# Mutations in a minibinder against an FHA domain-containing protein

The target was an FHA domain-containing protein.

Target sequence: MSLHKYVFTVISGPDIGRIFELEVGRTLLGRLEEQPDDPEDVRRWTFLDKTVSRVHAELVLKDPGVPVLNHLSKTNDTFVNKRRITSENLQDGQVFQMGQTAVLMEVVQRVSRKN

Starting binder sequence: QYFKEFFDEHNYIARGEELTVLRLDDEELADEIYEELRSALPKFPEYRVKRVDNYILVWVPPEDVDEVFRIIKKVMRRYLEREEEAQ

The predicted pose of the binder on its target:
Amino acid sequence: MSLHKYVFTVISGPDIGRIFELEVGRTLLGRLEEQPDDPEDVRRWTFLDKTVSRVHAELVLKDPGVPVLNHLSKTNDTFVNKRRITSENLQDGQVFQMGQTAVLMEVVQRVSRKN
Amino acid sequence: QYFKEFFDEHNYIARGEELTVLRLDDEELADEIYEELRSALPKFPEYRVKRVDNYILVWVPPEDVDEVFRIIKKVMRRYLEREEEAQ
């Protein structure tokens, strides 16, 4: 059981205020919704922002591990702190940008029910 | 999109669920708003104020959102008046 959860909050753009909790595995970020041929262990977070690519980036979380943000789009960039990235390990409090959409990541320590 | 007509693409207040977001290019004004919000809002766990980059993020229950907006406007007015007096 992970002692941490990773909460992502959209803080700009048309999806502002949406909250996502990252699951272990691969999560695709973009405008495309869930597809019939998606692998069973792949999730999608779908954004309304038209300046976000259909498949823009991905978050990968391993157990144990920290979220890794990987850029996938061939036409638009992904930024962390105004710096274009290809792959970035995210830290608590970091903001990443896709198009007009900015997303804050926070690390929340779980209180285990079993202690 | 939660743009208000008094702000632009870079300076705005927007809201989703229990989160209010203020983005300001003027970092000094942002600092003053952040400090006022942090000191004026209750210290209960559900009340959070965070400053990251040019963003001020405010988590409050829906019934307190008008108070957040009032504080922001009060600080902005005070800031502009002080700038005029300092000339």

All structures and binding changes described here were predicted by computation, and none was observed experimentally.

## Binder strand 2, beside target Ser12 and Ile16

Y12F made the starting design a poorer predicted binder. Binder Tyr12 had only grazed target Ser12, yet without its hydroxyl the binder could not be placed reliably on the target. So light a contact did not explain the loss.

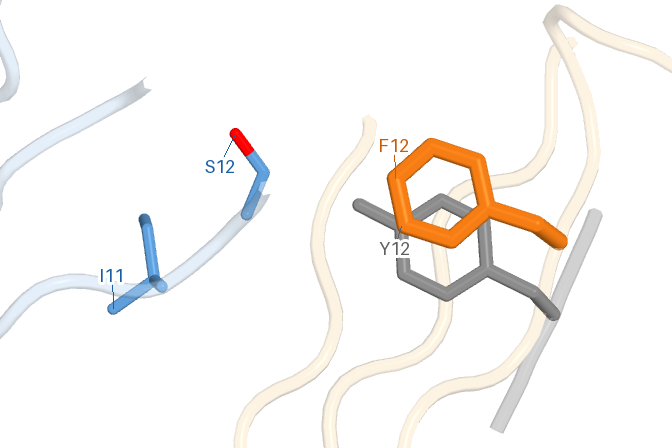
Y12F near target Ile11 and Ser12, with the old side chain in gray, the new one in orange and target residues in blue. Throughout, dashed lines are the polar contacts of just the one model drawn; the text follows the consensus of the predictions, so the two can differ.

Computed binding also went down with R15G. Binder Arg15 had made marginal contact with target Ile16, and the variant's binding mode was uncertain. Glycine tends to destabilize strands, so the cost may have fallen on the binder's fold.

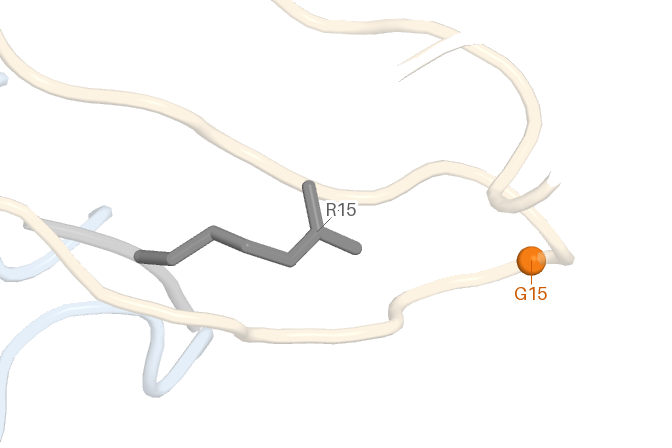
R15G, with the variant laid onto the earlier design's pose and no target residue close enough to draw.

## The binder sheet, facing target Ile11, Val95 and Leu104

G16K+V52A+E85A gave a better predicted binder and became the best design so far. On binder strand 2, Lys16 lay against target Ile16, which glycine had scarcely reached. On strand 4, Val52 had rested on target Val95, whereas the smaller Ala52 just brushed target Gly93, Val95 and Leu104. Binder position 85, in helix 2, had no lasting contact before or after. Elsewhere, binder Lys50 gained a salt bridge to target Glu106, and binder Arg23 came near the similarly charged target Lys82. The gain could not be assigned to any one mutation.

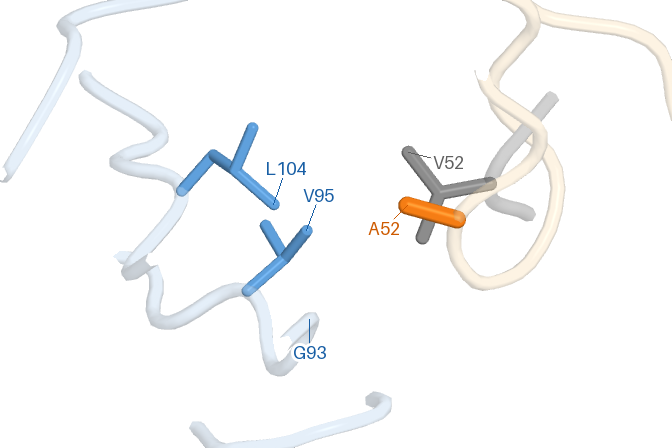
V52A with target Gly93, Val95 and Leu104.

With K16A+R48Q+A52L, computed binding went down sharply. No dependable complex emerged. The mutations shortened the side chain lying on target Ile16, removed the charge that binder Arg48 had paired with target Glu106, and added bulk beside target Val95. Any of these could have contributed.

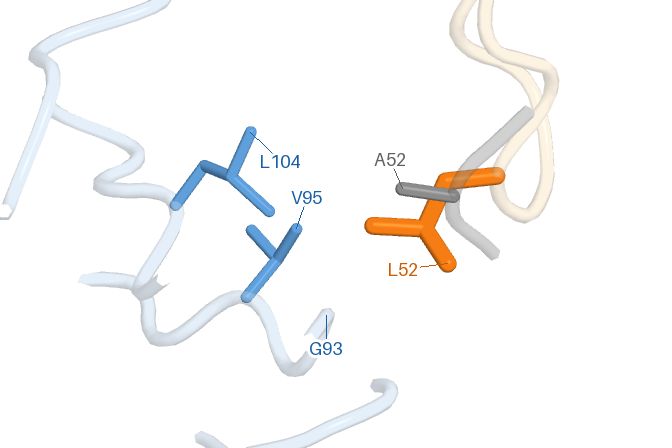
A52L, from K16A+R48Q+A52L, with target Gly93, Val95 and Leu104.

L57V raised computed binding and was carried forward. On binder strand 5, Leu57 had contacted target Ile11 and Leu104, while Val57 kept only Ile11. Binder Asp53 gained a salt bridge and Asn54 a hydrogen bond, both to target Lys82. Binder Tyr55 settled against target Ala102, and binder Lys50 lost its packing with target Leu104. The shorter valine, which is well suited to strands, may have let the sheet and the neighboring loop seat more favorably.

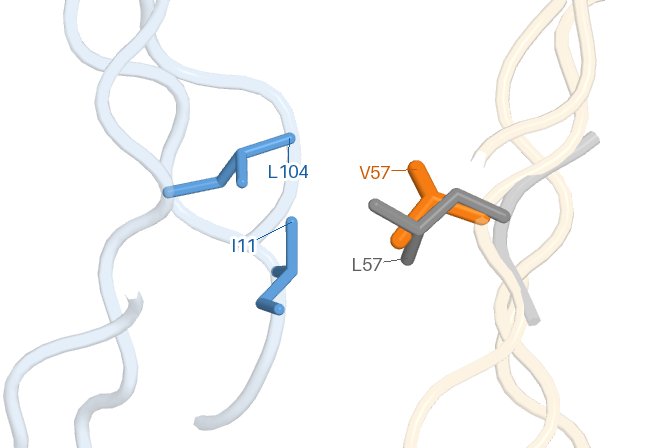
L57V with target Ile11 and Leu104.

K16A+V21A+A52L was a much poorer predicted binder than the best design so far. Binder Lys16 had lain along target Ile16 and Gly17, and binder Val21, on strand 3, against target Ile11. Trimming both to alanine probably removed useful nonpolar surface, although the variant's placement was too uncertain to tell. K16A and A52L had now appeared together in two large losses, with their effects still unseparated.

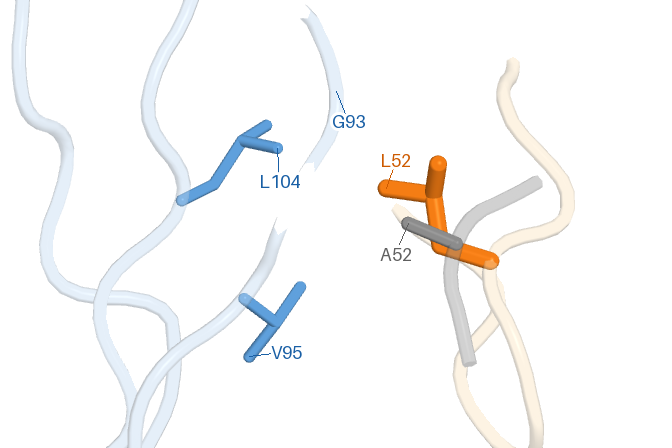
A52L, from K16A+V21A+A52L, with target Gly93, Val95 and Leu104.

Y55F produced a better predicted binder, which became the best design so far. Binder Phe55 retained the tyrosine's contacts with target Ile11 and Ala102 and added target Val95. Binder Tyr12 also came to rest against target Ser12. A ring without a hydroxyl plausibly suited this nonpolar patch, since burying a polar group is costly unless it finds a hydrogen-bond partner.

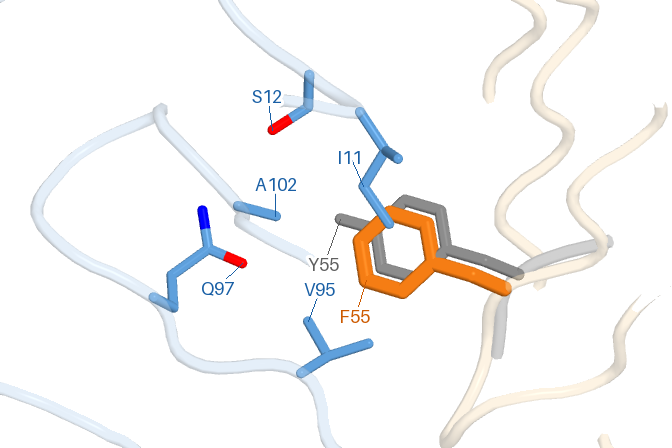
Y55F with target Ile11, Ser12, Val95, Gln97 and Ala102.

## Binder helix 1

A40K lowered computed binding and was not kept. Neither alanine nor lysine at binder position 40 touched the target consistently, but the salt bridge from binder Glu27, in the same helix, to target Lys82 disappeared. This suggested an indirect effect, perhaps through the helix's position or the added positive charge.

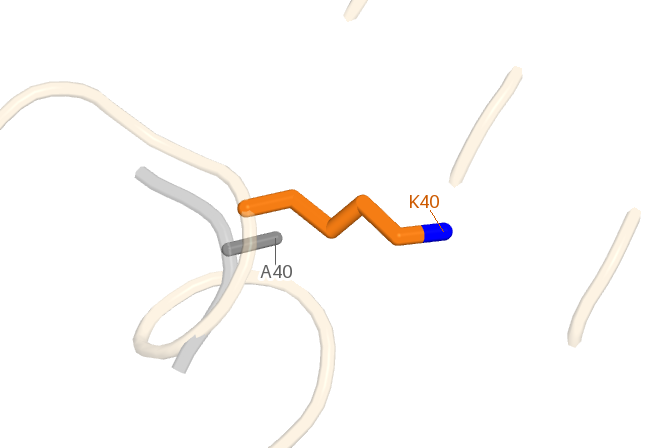
A40K, with no target residue close enough to draw.

## Binder strand 3, facing target Ile11 and Ile16

Computed binding fell steeply with V21I. Binder Ile21 kept the valine's contact with target Ile11 and also reached target Ile16, while binder Tyr12 lost its packing against target Ser12. The extra carbon may have disturbed a close fit, although these modest changes did not fully account for the size of the drop.

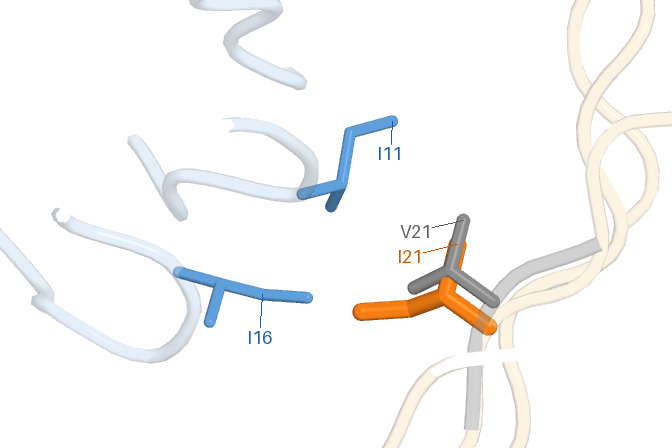
V21I with target Ile11 and Ile16.

L19H likewise yielded a far poorer predicted binder. Binder Leu19 had sat against target Ile16, and the histidine variant had no well-defined position on the target. A flat, polar ring was probably a poor substitute for leucine against an aliphatic partner.

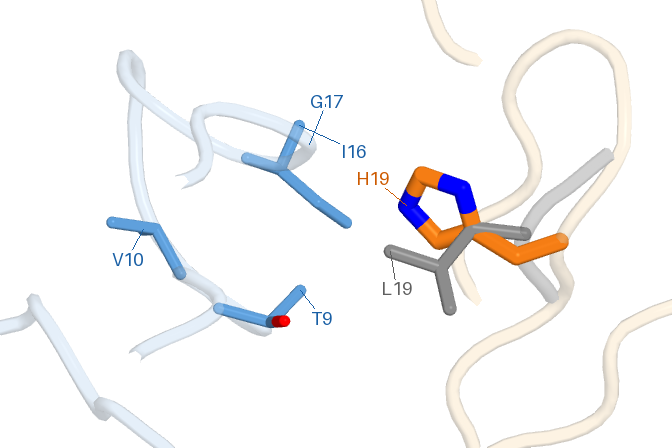
L19H, with the variant laid onto the earlier design's pose, near target Thr9, Val10, Ile16 and Gly17.

## Binder strands 3 to 5 and their loops

V21Y+R48Y+V57R sent computed binding far down. The binder was modelled in a different pose. Its Tyr21 left target Ile11 for target Val7, Ile19, Glu106 and Val108, with hydrogen bonds to target Thr9 and Glu106. Binder Arg57 also left target Ile11 and formed a salt bridge with target Glu106, the former partner of binder Arg48, while Tyr48 made no persistent contact. The new interactions apparently did not compensate for losing the original nonpolar packing.

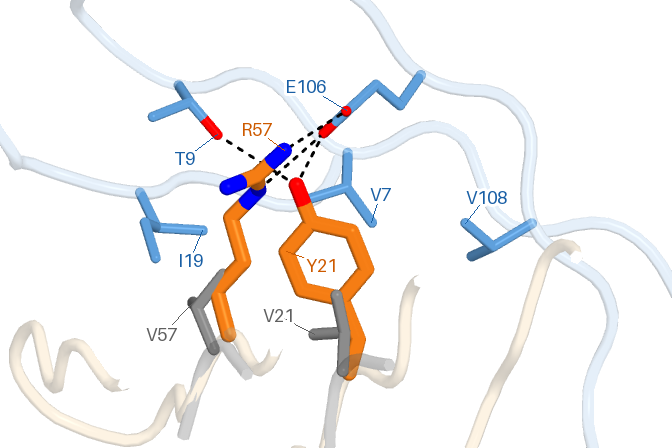
V21Y and V57R, with the old binder laid onto the new pose, near target Val7, Thr9, Ile19, Glu106 and Val108.

R48Y+K50R+F55M was also a much poorer predicted binder. Its docking was unreliable, so new contacts could not be read. Binder Arg48 and Lys50 had both formed salt bridges with target Glu106, and binder Phe55 had covered target Ile11, Val95 and Ala102. K50R preserved its charge, so the lost charge at 48 and the lost ring at 55 were likelier causes, though neither was isolated.

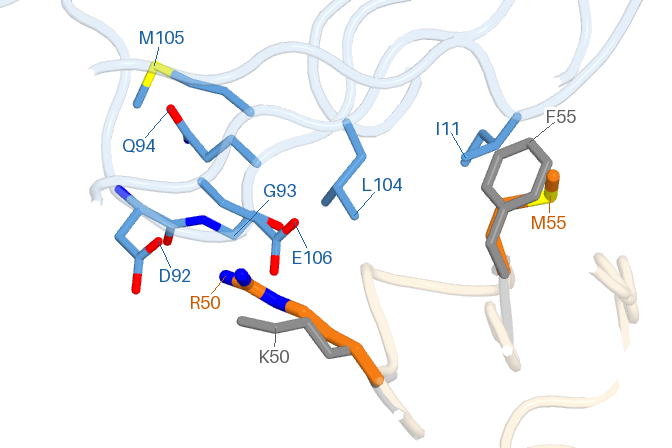
F55M and K50R, with the variant laid onto the earlier design's pose, near target residues including Ile11, Asp92, Leu104 and Glu106.

L19M+K50R+N54G left computed binding essentially unchanged and was not adopted. Binder Met19 extended beyond target Ile16 to Thr9 and Ile11. Binder Arg50 kept the bridge to target Glu106 and added one to target Asp92, but lacked the contact with target Leu104 that lysine had regained by then. Binder Gly54 gave up the asparagine's hydrogen bond and packing with target Lys82. That lysine also lost its bridges to binder Glu27 and Asp53, gained one to binder Asp25, and lay near the positive binder Arg23. Binder Tyr2 picked up target Ile16. Gains and losses may have cancelled.

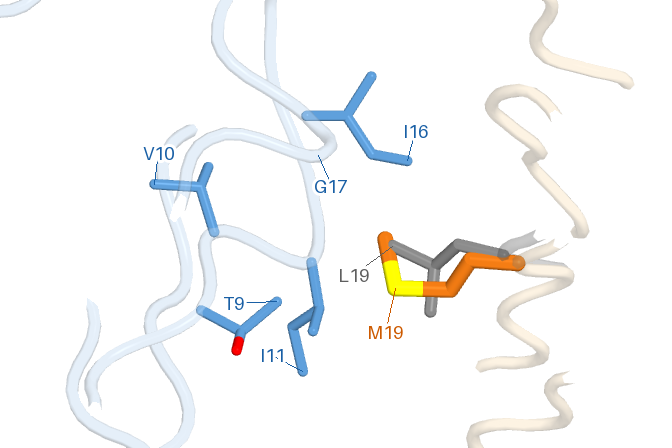
L19M with target Thr9, Val10, Ile11, Ile16 and Gly17.

Computed binding dropped heavily with V21Q+D53P+F55Y. No trustworthy arrangement of the complex was obtained. Binder Gln21 put a polar amide where valine had met target Ile11, and Tyr55 restored the hydroxyl whose removal had helped. Binder Pro53 constrained the loop and replaced an aspartate that had touched target Asn81 and paired with target Lys82. Each was a plausible liability.

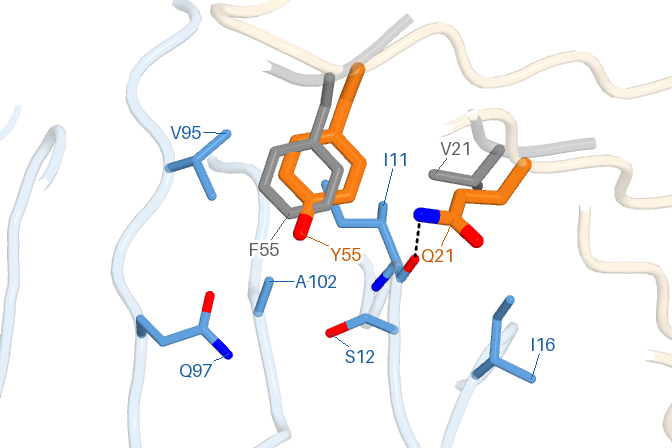
F55Y and V21Q with target Ile11, Ser12, Ile16, Val95, Gln97 and Ala102.

E17D+K50R was a better predicted binder and replaced the best design so far. Binder loop position 17 had no stable target contact with either acidic side chain. Binder Arg50 again gave up target Leu104 and bridged both target Asp92 and Glu106, this time with the contacts to target Lys82 preserved. Arginine's broad guanidinium group can span neighboring carboxylates, which offered a reasonable explanation, but a contribution from E17D could not be excluded.

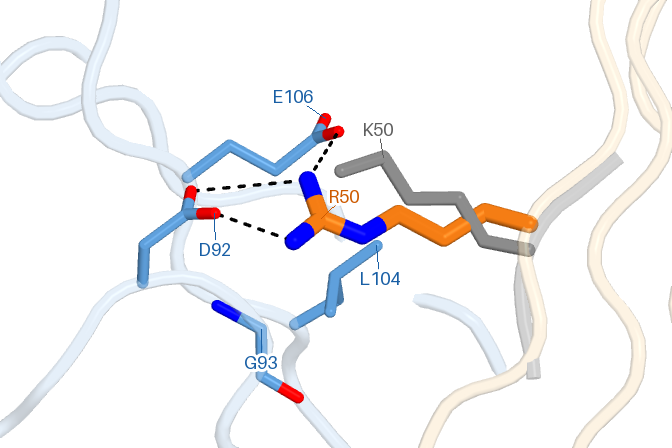
K50R with target Asp92, Gly93, Leu104 and Glu106.

## Binder strand 1 and helix 1

With F3Y+L37I, computed binding went up, and both mutations were kept. Neither binder position 3, on strand 1, nor 37, in helix 1, engaged the target steadily before or after. However, binder Tyr2 gained packing against target Gly13 and Ile16, and binder Asp53 against target Val95, while binder Lys16 lost target Gly17. A small adjustment within the binder may have been responsible.

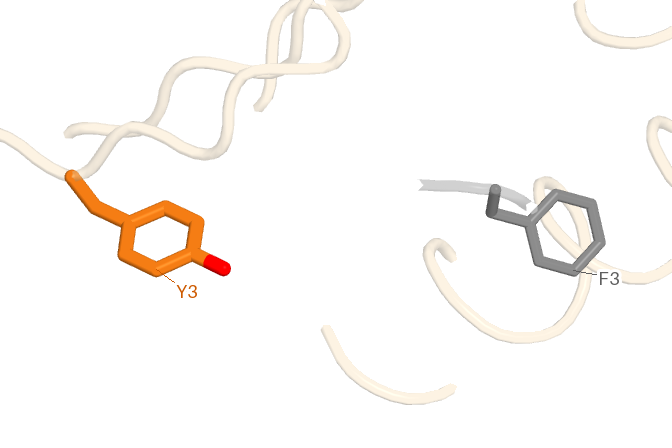
F3Y, with the old binder laid onto the new pose and no target residue close enough to draw.

## The interface as a whole

This variant was the best overall and a far better predicted binder than the starting design, with a confidently modelled interface. It carried F3Y+G16K+E17D+L37I+K50R+V52A+Y55F+L57V+E85A.

Final binder sequence: QYYKEFFDEHNYIARKDELTVLRLDDEELADEIYEEIRSALPKFPEYRVRRADNFIVVWVPPEDVDEVFRIIKKVMRRYLEREEAAQ

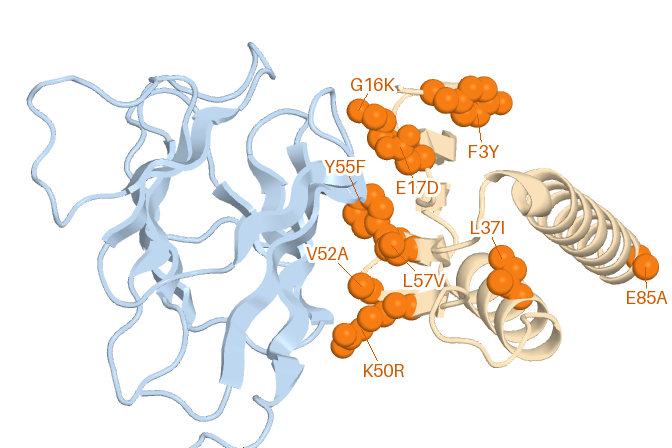
The final complex, with the target in pale blue, the binder in pale orange and side chains that differ from the start as orange spheres.

The predictions favored closely fitted nonpolar side chains at the center: binder Val21 and Val57 on target Ile11, binder Phe55 across target Ile11, Val95 and Ala102, and binder Leu19 on target Ile16. Binder Tyr2 and Lys16 added cover over target Ile16, and binder Tyr12 was preferred to phenylalanine beside target Ser12. At the edges, the favored designs had complementary charges. Binder Arg48 and Arg50 faced target Glu106, with Arg50 also reaching target Asp92, while binder Glu27, Asp53 and the hydrogen-bonding Asn54 surrounded target Lys82.

Single mutations argued against larger side chains at binder positions 21 and 57, histidine at 19, a hydroxyl on the ring at 55, glycine at 15 and lysine at 40. Replacing binder Arg48, or pairing Ala16 with Leu52, always accompanied large predicted losses, although these changes were tested only alongside others.